# Reshaping a minibinder against an Actinomycetes zinc finger protein

The surface our binder covers is a stretch of helix, rich in alanine, and a neighbouring patch where a loop runs into another helix. It belongs to a zinc finger domain-containing protein from Actinomycetes.

Here is the target: MNRVDIPEILELVGISATDIAITHWHTTIGHLGIATVREAIEIHQRANTFLPTAREILDIAADIHERDNPTLQPARRHAVMTAYTLTGSLNHACPRCGAKPGDTCTAVTGLEAHAPCVARLTRKTVAA

And here is our 90-residue starting binder: NPHDSPREAVEAIAIVAKAFIEQPNFDPDDIVIVLELLMRNEFREVFRDVDVDKVGEEIRNVLKKLIGKASPEEIVEEIVKILKKALGVP

Here is the predicted structure of the unmutated complex.
Amino acid sequence: MNRVDIPEILELVGISATDIAITHWHTTIGHLGIATVREAIEIHQRANTFLPTAREILDIAADIHERDNPTLQPARRHAVMTAYTLTGSLNHACPRCGAKPGDTCTAVTGLEAHAPCVARLTRKTVAA
Amino acid sequence: NPHDSPREAVEAIAIVAKAFIEQPNFDPDDIVIVLELLMRNEFREVFRDVDVDKVGEEIRNVLKKLIGKASPEEIVEEIVKILKKALGVP
């Protein structure tokens, strides 16, 4: 997206569109499509009460891209699924994210988690 | 859990590492991939000041050195030492 698009993004986030903020956000996320950035902001806002950094939006946008391109990281996918199998983590529901037996964990973003939840690996109850 | 402690992080990482190492034909690259993902994501707050790439390389070097020479328990203990050193814990 172009620098002229950044004030709209900052408005969606709730950050004042100063020249410093426009430059920083354009530098960090300017290579991304505006639709992907809007979705990333919506995801962050649903999961958090605090304002996102540009880095956090960049990271969520990467997760959206991987969701939409599931063959992009086959070695990572294989390693993660092997971890689920070997730890027995698919044999029970995740006490943290609520993933059903047989399903992988969900991150706080609502996207597939990068690794099994700690509570699932250790079989600990999530603290209330 | 955003309040996970360094001790909890080391415990969880050790569980995953042990599960792989106990397999007769485990792939050390799979171990490093998953442990780095845990450090970068589930334990991001614990490892926020840690060079995860450097820790992953140290773990890979331990695996290269000790596979076929040390027991799974000994290998996991060396991985735990690396993690504790990186986190500044005893």
């Amino acid at each position: 997206m172009n620098r002229v698009d950044i004030p709209e993004i900052l408005e969606l986030v709730g950050i004042s569109a100063t020249d410093i903020a426009i430059t920083h956000w354009h530098t960090t996320i300017g290579h991304l499509g505006i639709a992907t950035v809007r979705e990333a902001i919506e995801i962050h806002q649903r999961a958090n009460t605090f304002l996102p950094t540009a880095r956090e939006i960049l990271d969520i946008a990467a997760d959206i891209h991987e969701r939409d391109n599931p063959t992009l990281q086959p070695a990572r996918r294989h390693a993660v699924m092997t971890a689920y199998t070997l730890t027995g983590s698919l044999n029970h529901a995740c006490p943290r994210c609520g993933a059903k037996p047989g399903d992988t964990c969900t991150a706080v973003t609502g996207l597939e988690a990068h690794a099994p939840c700690v509570a699932r690996l250790t079989r600990k109850t999530v603290a209330a | 859990n955003p309040h996970d402690s360094p001790r909890e992080a080391v415990e969880a990482i050790a569980i995953v590492a042990k599960a792989f190492i106990e397999q007769p034909n485990f792939d050390p690259d799979d171990i490093v991939i998953v442990l780095e993902l845990l450090m970068r994501n589930e334990f991001r707050e614990v490892f926020r000041d840690v060079d995860v790439d450097k820790v992953g390389e140290e773990i890979r070097n331990v695996l290269k050195k000790l596979i076929g020479k040390a027991s799974p328990e000994e290998i996991v203990e060396e991985i735990v030492k690396i993690l504790k050193k990186a986190l500044g814990v005893p």

Nobody has measured binding here; every structure and effect comes from a predictive model.

At the outset, the binder's first helix rests on target Thr82, Ala83, Leu86, Leu121 and Thr122. Its second runs from target Ala75 and Ala79 across to His114 and Val118. We compare each candidate with the template, meaning the best design so far. Swapped residues always belong to the binder.

## p.Asp4Glu

We begin in the binder's opening loop, where Asp4 has no lasting hold on the target. The swap is predicted to be harmless. Glutamate finds no partner either, and we keep the starting template.

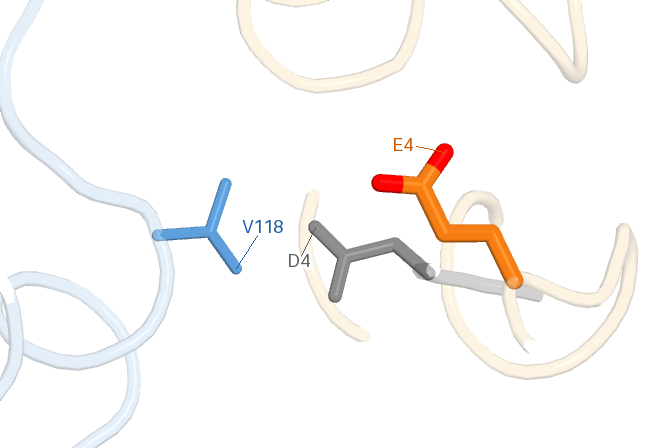
Here is p.Asp4Glu near target Val118, with old side chains gray, new ones orange and target residues blue. In every panel, a dashed line is a polar contact in that particular model; the description keeps to bonds found in a majority of the models.

## p.Leu37Lys/p.Glu42Leu/p.Arg44Tyr

In helix 2, Leu37 leans on target Arg76, Glu42 forms a salt bridge with target Arg96 and touches Val118, and Arg44 is free. The predicted effect is strongly negative. No reliable binding mode emerges. Putting lysine beside arginine while deleting a salt bridge may be responsible.

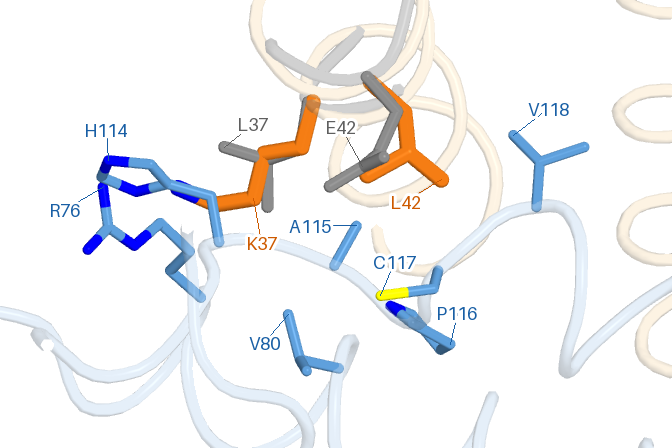
Modelled on the template's pose, p.Leu37Lys/p.Glu42Leu faces target Arg76, His114 and Val118.

## p.Ala19Leu/p.Phe20Trp/p.Leu37Phe

Ala19 and Phe20, in helix 1, share target Leu86, and Phe20 also covers Thr82 and Ala83. Leu37 meets target Arg76. This candidate is predicted to impair binding severely. Its placement becomes uncertain, perhaps because three larger side chains crowd the interface.

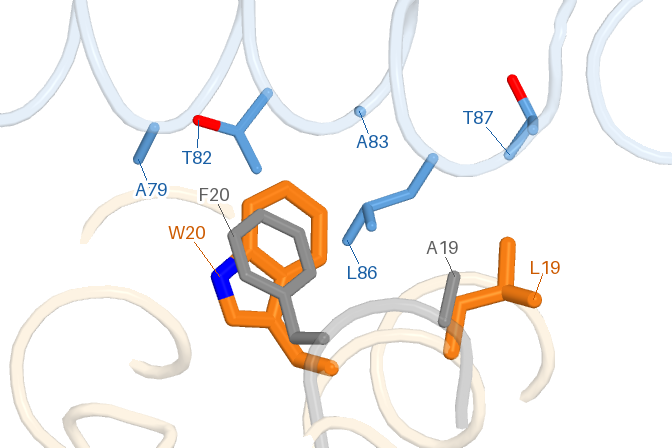
We see p.Ala19Leu/p.Phe20Trp beside target Thr82, Ala83 and Leu86.

## p.Ala12Gly/p.Ala19Leu/p.Ile33Glu

Ala12 grazes target Val118 and Thr122, Ala19 touches Leu86, and Ile33 lies on target Ala75, Arg76 and Ala79. Together, the swaps are predicted to be very harmful. The model cannot settle on a pose. Charge against two alanines is one suspect; helix-loosening glycine is another.

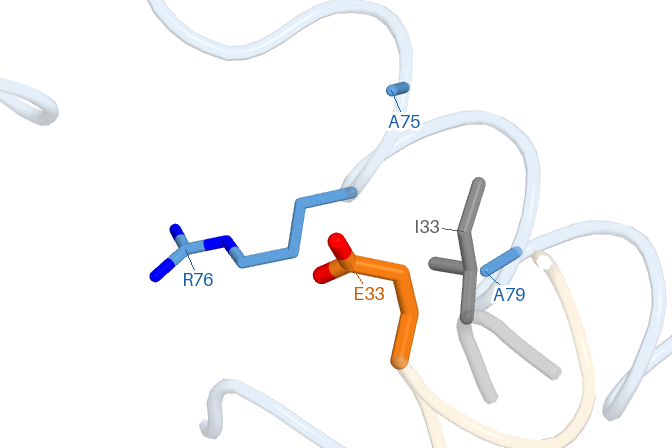
This is p.Ile33Glu opposite target Ala75, Arg76 and Ala79.

## p.Glu11Thr/p.Ile15Lys/p.Leu37Phe

Glu11 has no regular partner, Ile15 rests on target Thr122, and Leu37 on target Arg76. We get a large negative predicted effect. Again there is no convincing pose, and either the new charge or the bulky ring could be the cause.

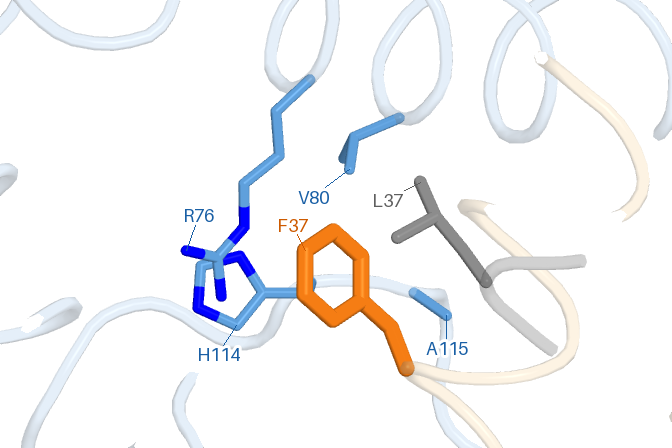
The view shows p.Leu37Phe among target Arg76, Val80, His114 and Ala115.

## p.Asp30Gln

Asp30, in helix 2, hydrogen-bonds to target His78 and touches Ala79. The predicted effect is neutral. Glutamine keeps both interactions, so the charge seems dispensable. Elsewhere, some packing appears and binder Glu42 loses its salt bridge. The template stays.

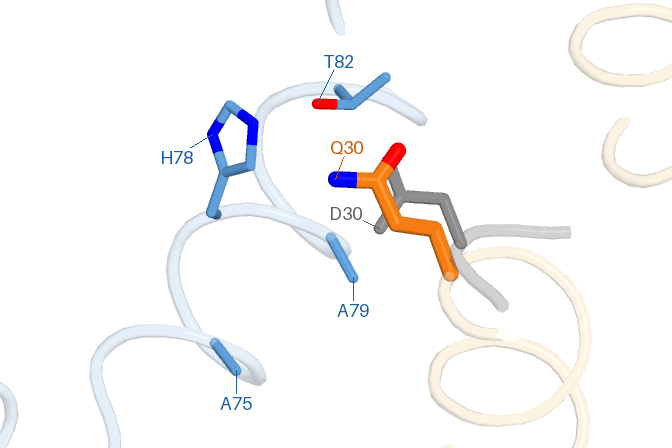
Target His78 and Ala79 flank p.Asp30Gln.

## p.Glu11Gln/p.Ala19His/p.Leu37Tyr

We return to the unengaged Glu11, to Ala19 on target Leu86, and to Leu37 on target Arg76. Binding is predicted to be greatly impaired. With no trustworthy pose, we can only suspect that the two rings lack room.

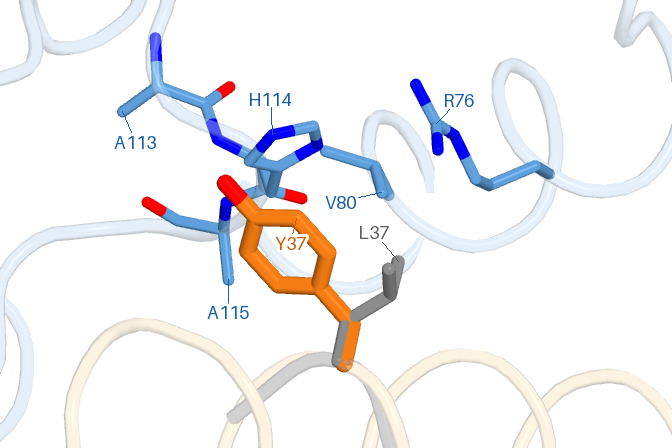
Placed on the template's pose, p.Leu37Tyr appears with target Arg76, Val80 and His114.

## p.Leu37Gly

Now Leu37, the contact with target Arg76, changes alone. This swap is predicted to improve binding greatly, and it gives us a new template.

Glycine only brushes target His114 and Ala115, but the binder shifts. Its Glu45 and Arg48 reach target Phe50, and Arg48 hydrogen-bonds to the backbone of target Leu51, while binder Ile15 leaves Thr122. Leucine was probably a wedge that kept the binder from settling, which would also fit the results with lysine, phenylalanine and tyrosine.

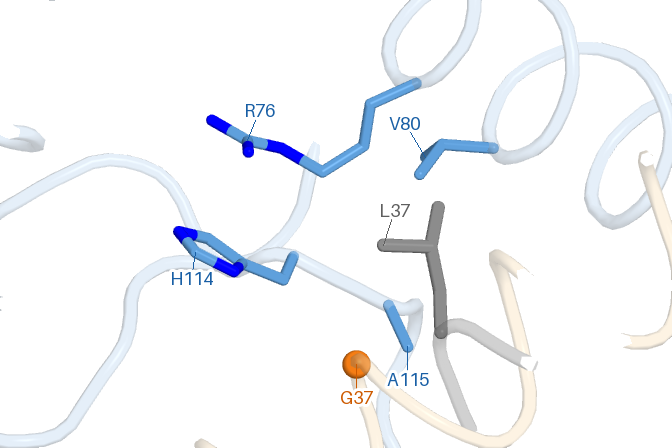
Around p.Leu37Gly are target Arg76, Val80, His114 and Ala115.

## p.Glu42Ala/p.Lys65Arg/p.Val76Leu

In this template, Glu42 packs against target Arg96 and Val118, forming a salt bridge with the former and a hydrogen bond to the latter's backbone. Lys65 and Val76, in helices 3 and 4, have no steady contacts. The candidate is predicted to be highly harmful. None of the new residues engages the target, and binder Asp30 loses its bond to His78. Losing the glutamate is the likeliest cause, though it is not isolated.

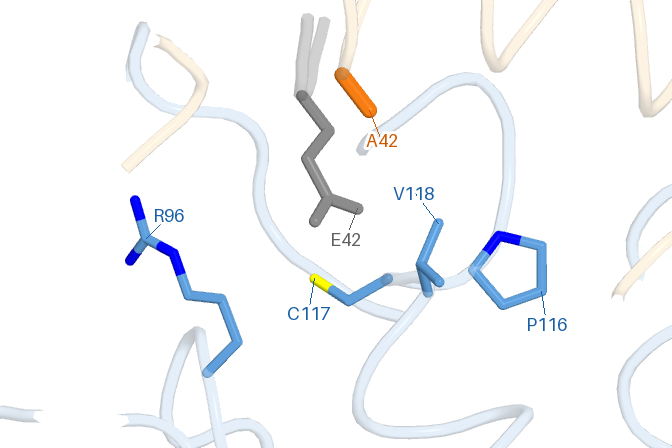
We look at p.Glu42Ala beside target Arg96 and Val118.

## p.Leu38Arg/p.Arg40Leu/p.Asp53Gly

Leu38 sits on target Ala115 and Val118, Arg40 skims target His114, and Asp53, in helix 3, is unengaged. The predicted effect is sharply negative. Binder Arg38 retains only Ala115, and the other two find no partner. Arginine probably suits this nonpolar patch poorly, and glycine may weaken its helix.

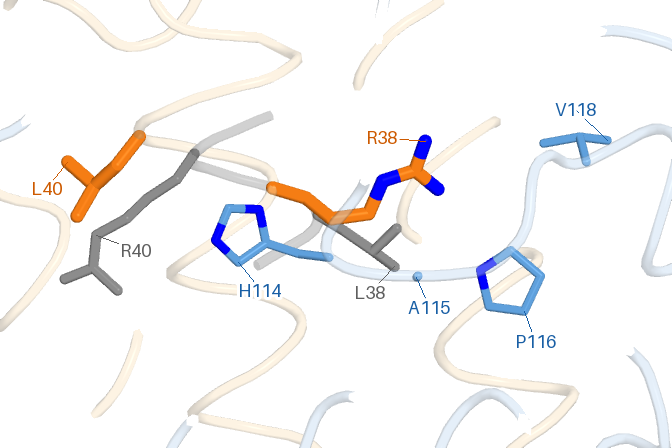
Here p.Leu38Arg/p.Arg40Leu faces target His114, Ala115 and Val118.

## p.His3Tyr/p.Asp4Pro/p.Phe43Ser

His3 and Asp4 have no stable target contacts, while Phe43, in helix 2, rests on target Val118. The trio is predicted to be helpful and becomes the template.

Tyr3 hydrogen-bonds to target Asn48 and packs against it, Phe50 and Val108. Pro4 takes up target Val118, which Ser43 scarcely reaches. Binder Pro2, Glu11 and Ala12 gain packing, though Asp30 loses its hydrogen bond. Anchoring the opening loop plausibly explains the gain, but the swaps share the credit.

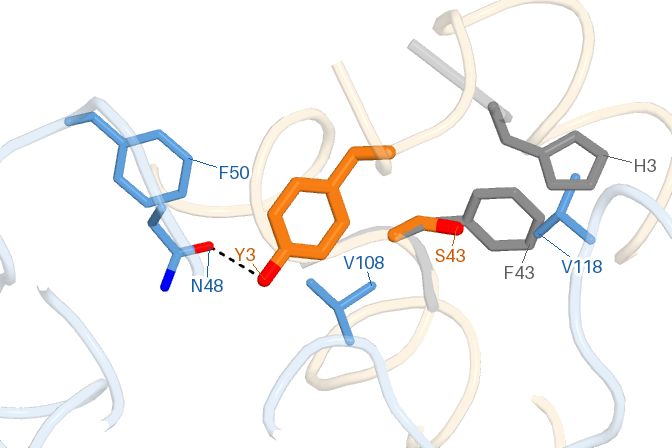
With the binders superposed, p.His3Tyr/p.Phe43Ser appears beside target Asn48, Phe50, Val108 and Val118.

## p.Glu8Thr/p.Asp30Thr/p.Asn41Ser

Glu8 just reaches target Val118 and Thr122, Asp30 touches Ala79, and Asn41 hydrogen-bonds to target His114. These swaps are predicted to be harmless, leaving the template in place. Thr8 packs more closely and Thr30 keeps its contact. Ser41 touches His114 without the bond, and binder Val34 loses Val80. Gains and losses may simply cancel.

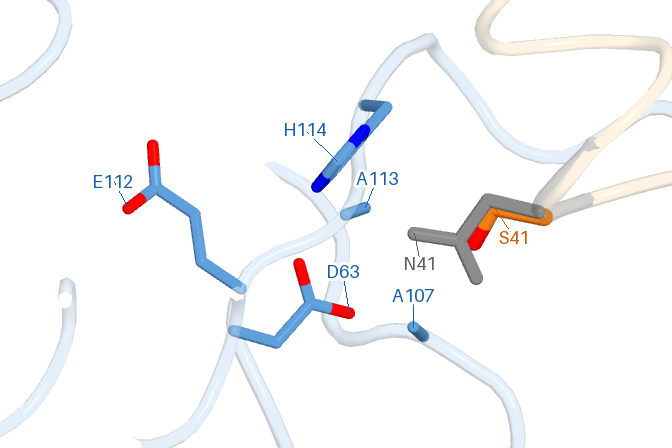
Target Glu112, Ala113 and His114 surround p.Asn41Ser.

## p.Glu11Arg/p.Phe20Leu/p.Asn41Tyr

Glu11 now meets target Thr122, Phe20 spans target Thr82, Ala83 and Leu86, and Asn41 bonds to His114. The model predicts heavily impaired binding. Arg11 keeps its contact, and Tyr41 trades the His114 bond for one to target Asp59's backbone. But Leu20 misses Leu86, and binder Val34 loses Ala83. Thinner coverage of that helix may be the cost.

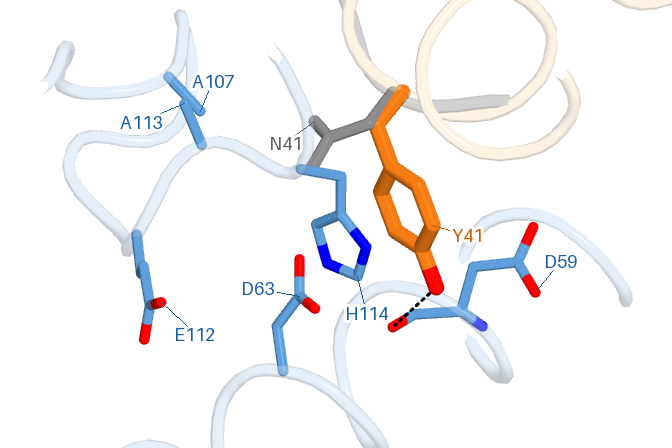
We see p.Asn41Tyr with target Asp59, Asp63 and His114.

## p.Arg40Gln

Arg40 lies against target Asp59, close to the like charge of target Arg55. The predicted effect is negative. Glutamine hydrogen-bonds to target His114, while binder Asn41 loses that bond. Arginine's contact with the acidic Asp59 may outweigh any repulsion.

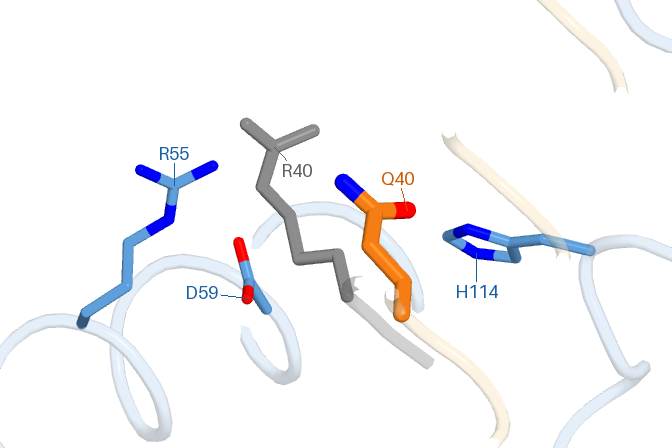
This is p.Arg40Gln near target Arg55, Asp59 and His114.

## p.Asp30Ser

Asp30's only partner here is target Ala79. The swap is predicted to be harmful. Serine keeps that contact, so local chemistry offers little explanation. Farther away, despite some new contacts, binder Pro2 leaves target Val108 and Tyr3 leaves Asn48.

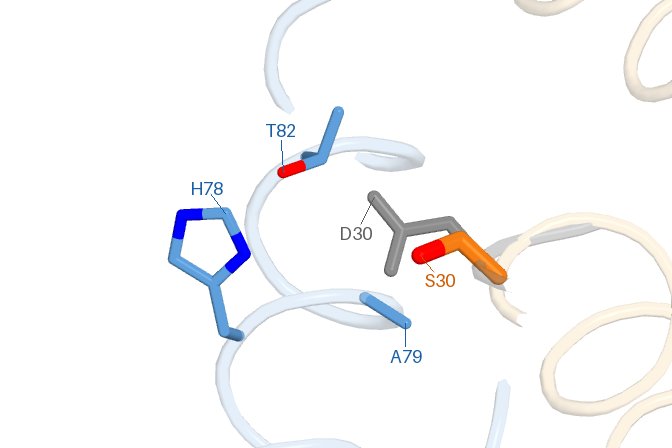
The view shows p.Asp30Ser by target His78, Ala79 and Thr82.

## p.Ala9Pro/p.Glu11Leu/p.Arg48Tyr

Ala9 grazes target Val118 and Glu11 touches Thr122. Arg48, in the loop after helix 2, lies on target Phe50, bonds to Leu51's backbone and forms a salt bridge with Glu56. The candidate is predicted to impair binding. Pro9 and Leu11 preserve their contacts, but Tyr48 holds nothing, and the opening loop loses target Asn48 and Pro2's contact. New bonds from binder Glu8 and Glu42 apparently cannot compensate.

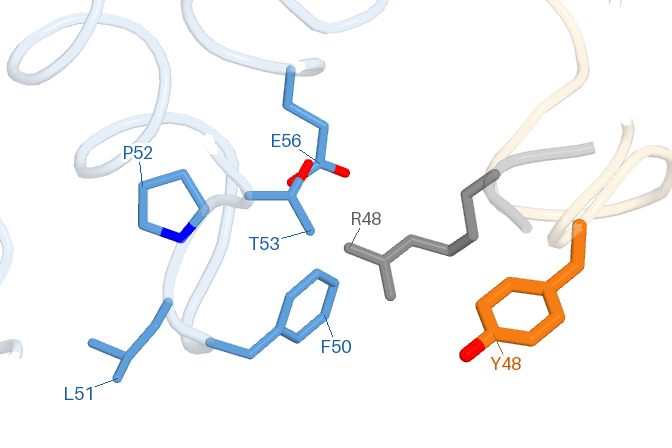
Opposite p.Arg48Tyr are target Phe50, Leu51 and Glu56.

## p.Tyr3His/p.Arg40Lys/p.Asn41Tyr

Tyr3 grips target Asn48, Phe50 and Val108, Arg40 touches Asp59, and Asn41 bonds to His114. Taken together, the predicted effect is negative. His3 makes only glancing contacts, Lys40 loses Asp59 while staying near target Arg55, and Tyr41 packs without a hydrogen bond. Any of these losses could contribute.

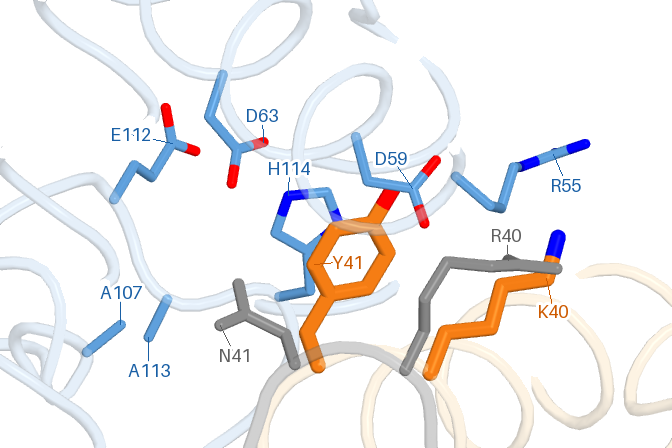
Here p.Arg40Lys/p.Asn41Tyr appears with target Arg55, Asp59 and His114.

## p.Glu11Asp

Glu11, in helix 1, rests on target Thr122. Shortening it is predicted to be harmless, and the template stands. Aspartate hardly reaches Thr122 and binder Asn41 loses its hydrogen bond, suggesting that neither interaction is essential.

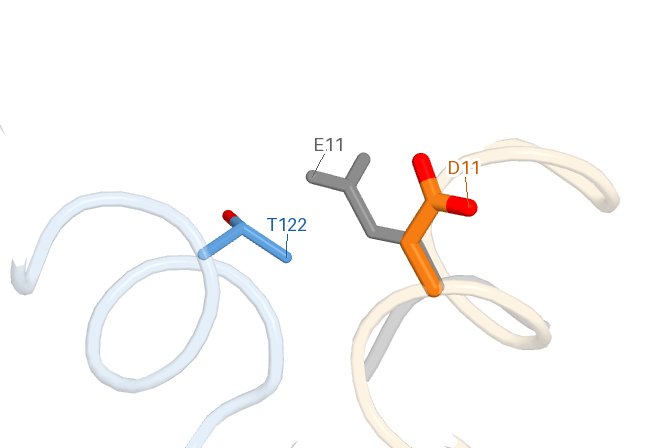
We see p.Glu11Asp beside target Thr122.

## What this target wants from a binder

Our best design carries p.His3Tyr/p.Asp4Pro/p.Leu37Gly/p.Phe43Ser. It is predicted to bind far better than the start, with a confidently modelled interface.

Its sequence is: NPYPSPREAVEAIAIVAKAFIEQPNFDPDDIVIVLEGLMRNESREVFRDVDVDKVGEEIRNVLKKLIGKASPEEIVEEIVKILKKALGVP

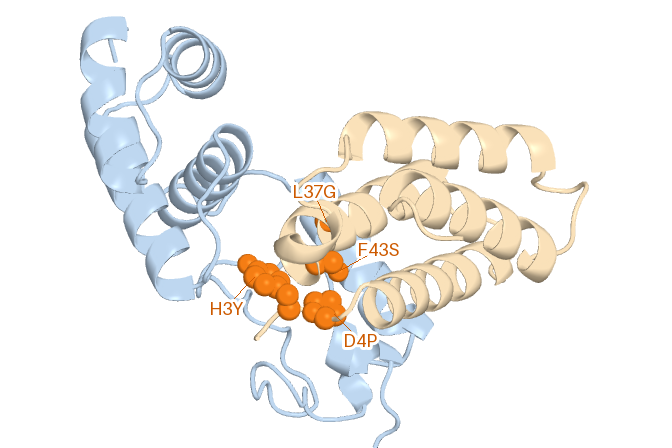
The final complex shows the target in pale blue, the binder in pale orange and the changed side chains as orange spheres.

Above all, the predictions favor leaving room at binder position 37, where glycine is the one swap shown to help on its own. Around it they favor a nonpolar core: Ala19 and Phe20 on target Leu86, Ile33 and Val34 on target Ala79, and Ala12, Val16 and Leu38 on target Leu121.

At the edges, they favor Tyr3 and Pro4 in the opening loop, along with Ser43. Long charged side chains suit three binder positions: Arg40 against target Asp59, Glu42 now bonded to target His114's backbone, and Arg48 linking target Phe50, Leu51 and Glu56. Position 11 tolerates a shorter acid, and position 30 accepts some polar residues, though serine fares worse.

On evidence mostly from combined swaps, the predictions argue against bulk at binder positions 19 and 37, charge at 15, 33 and 38, and replacing Phe20 or those long charged side chains.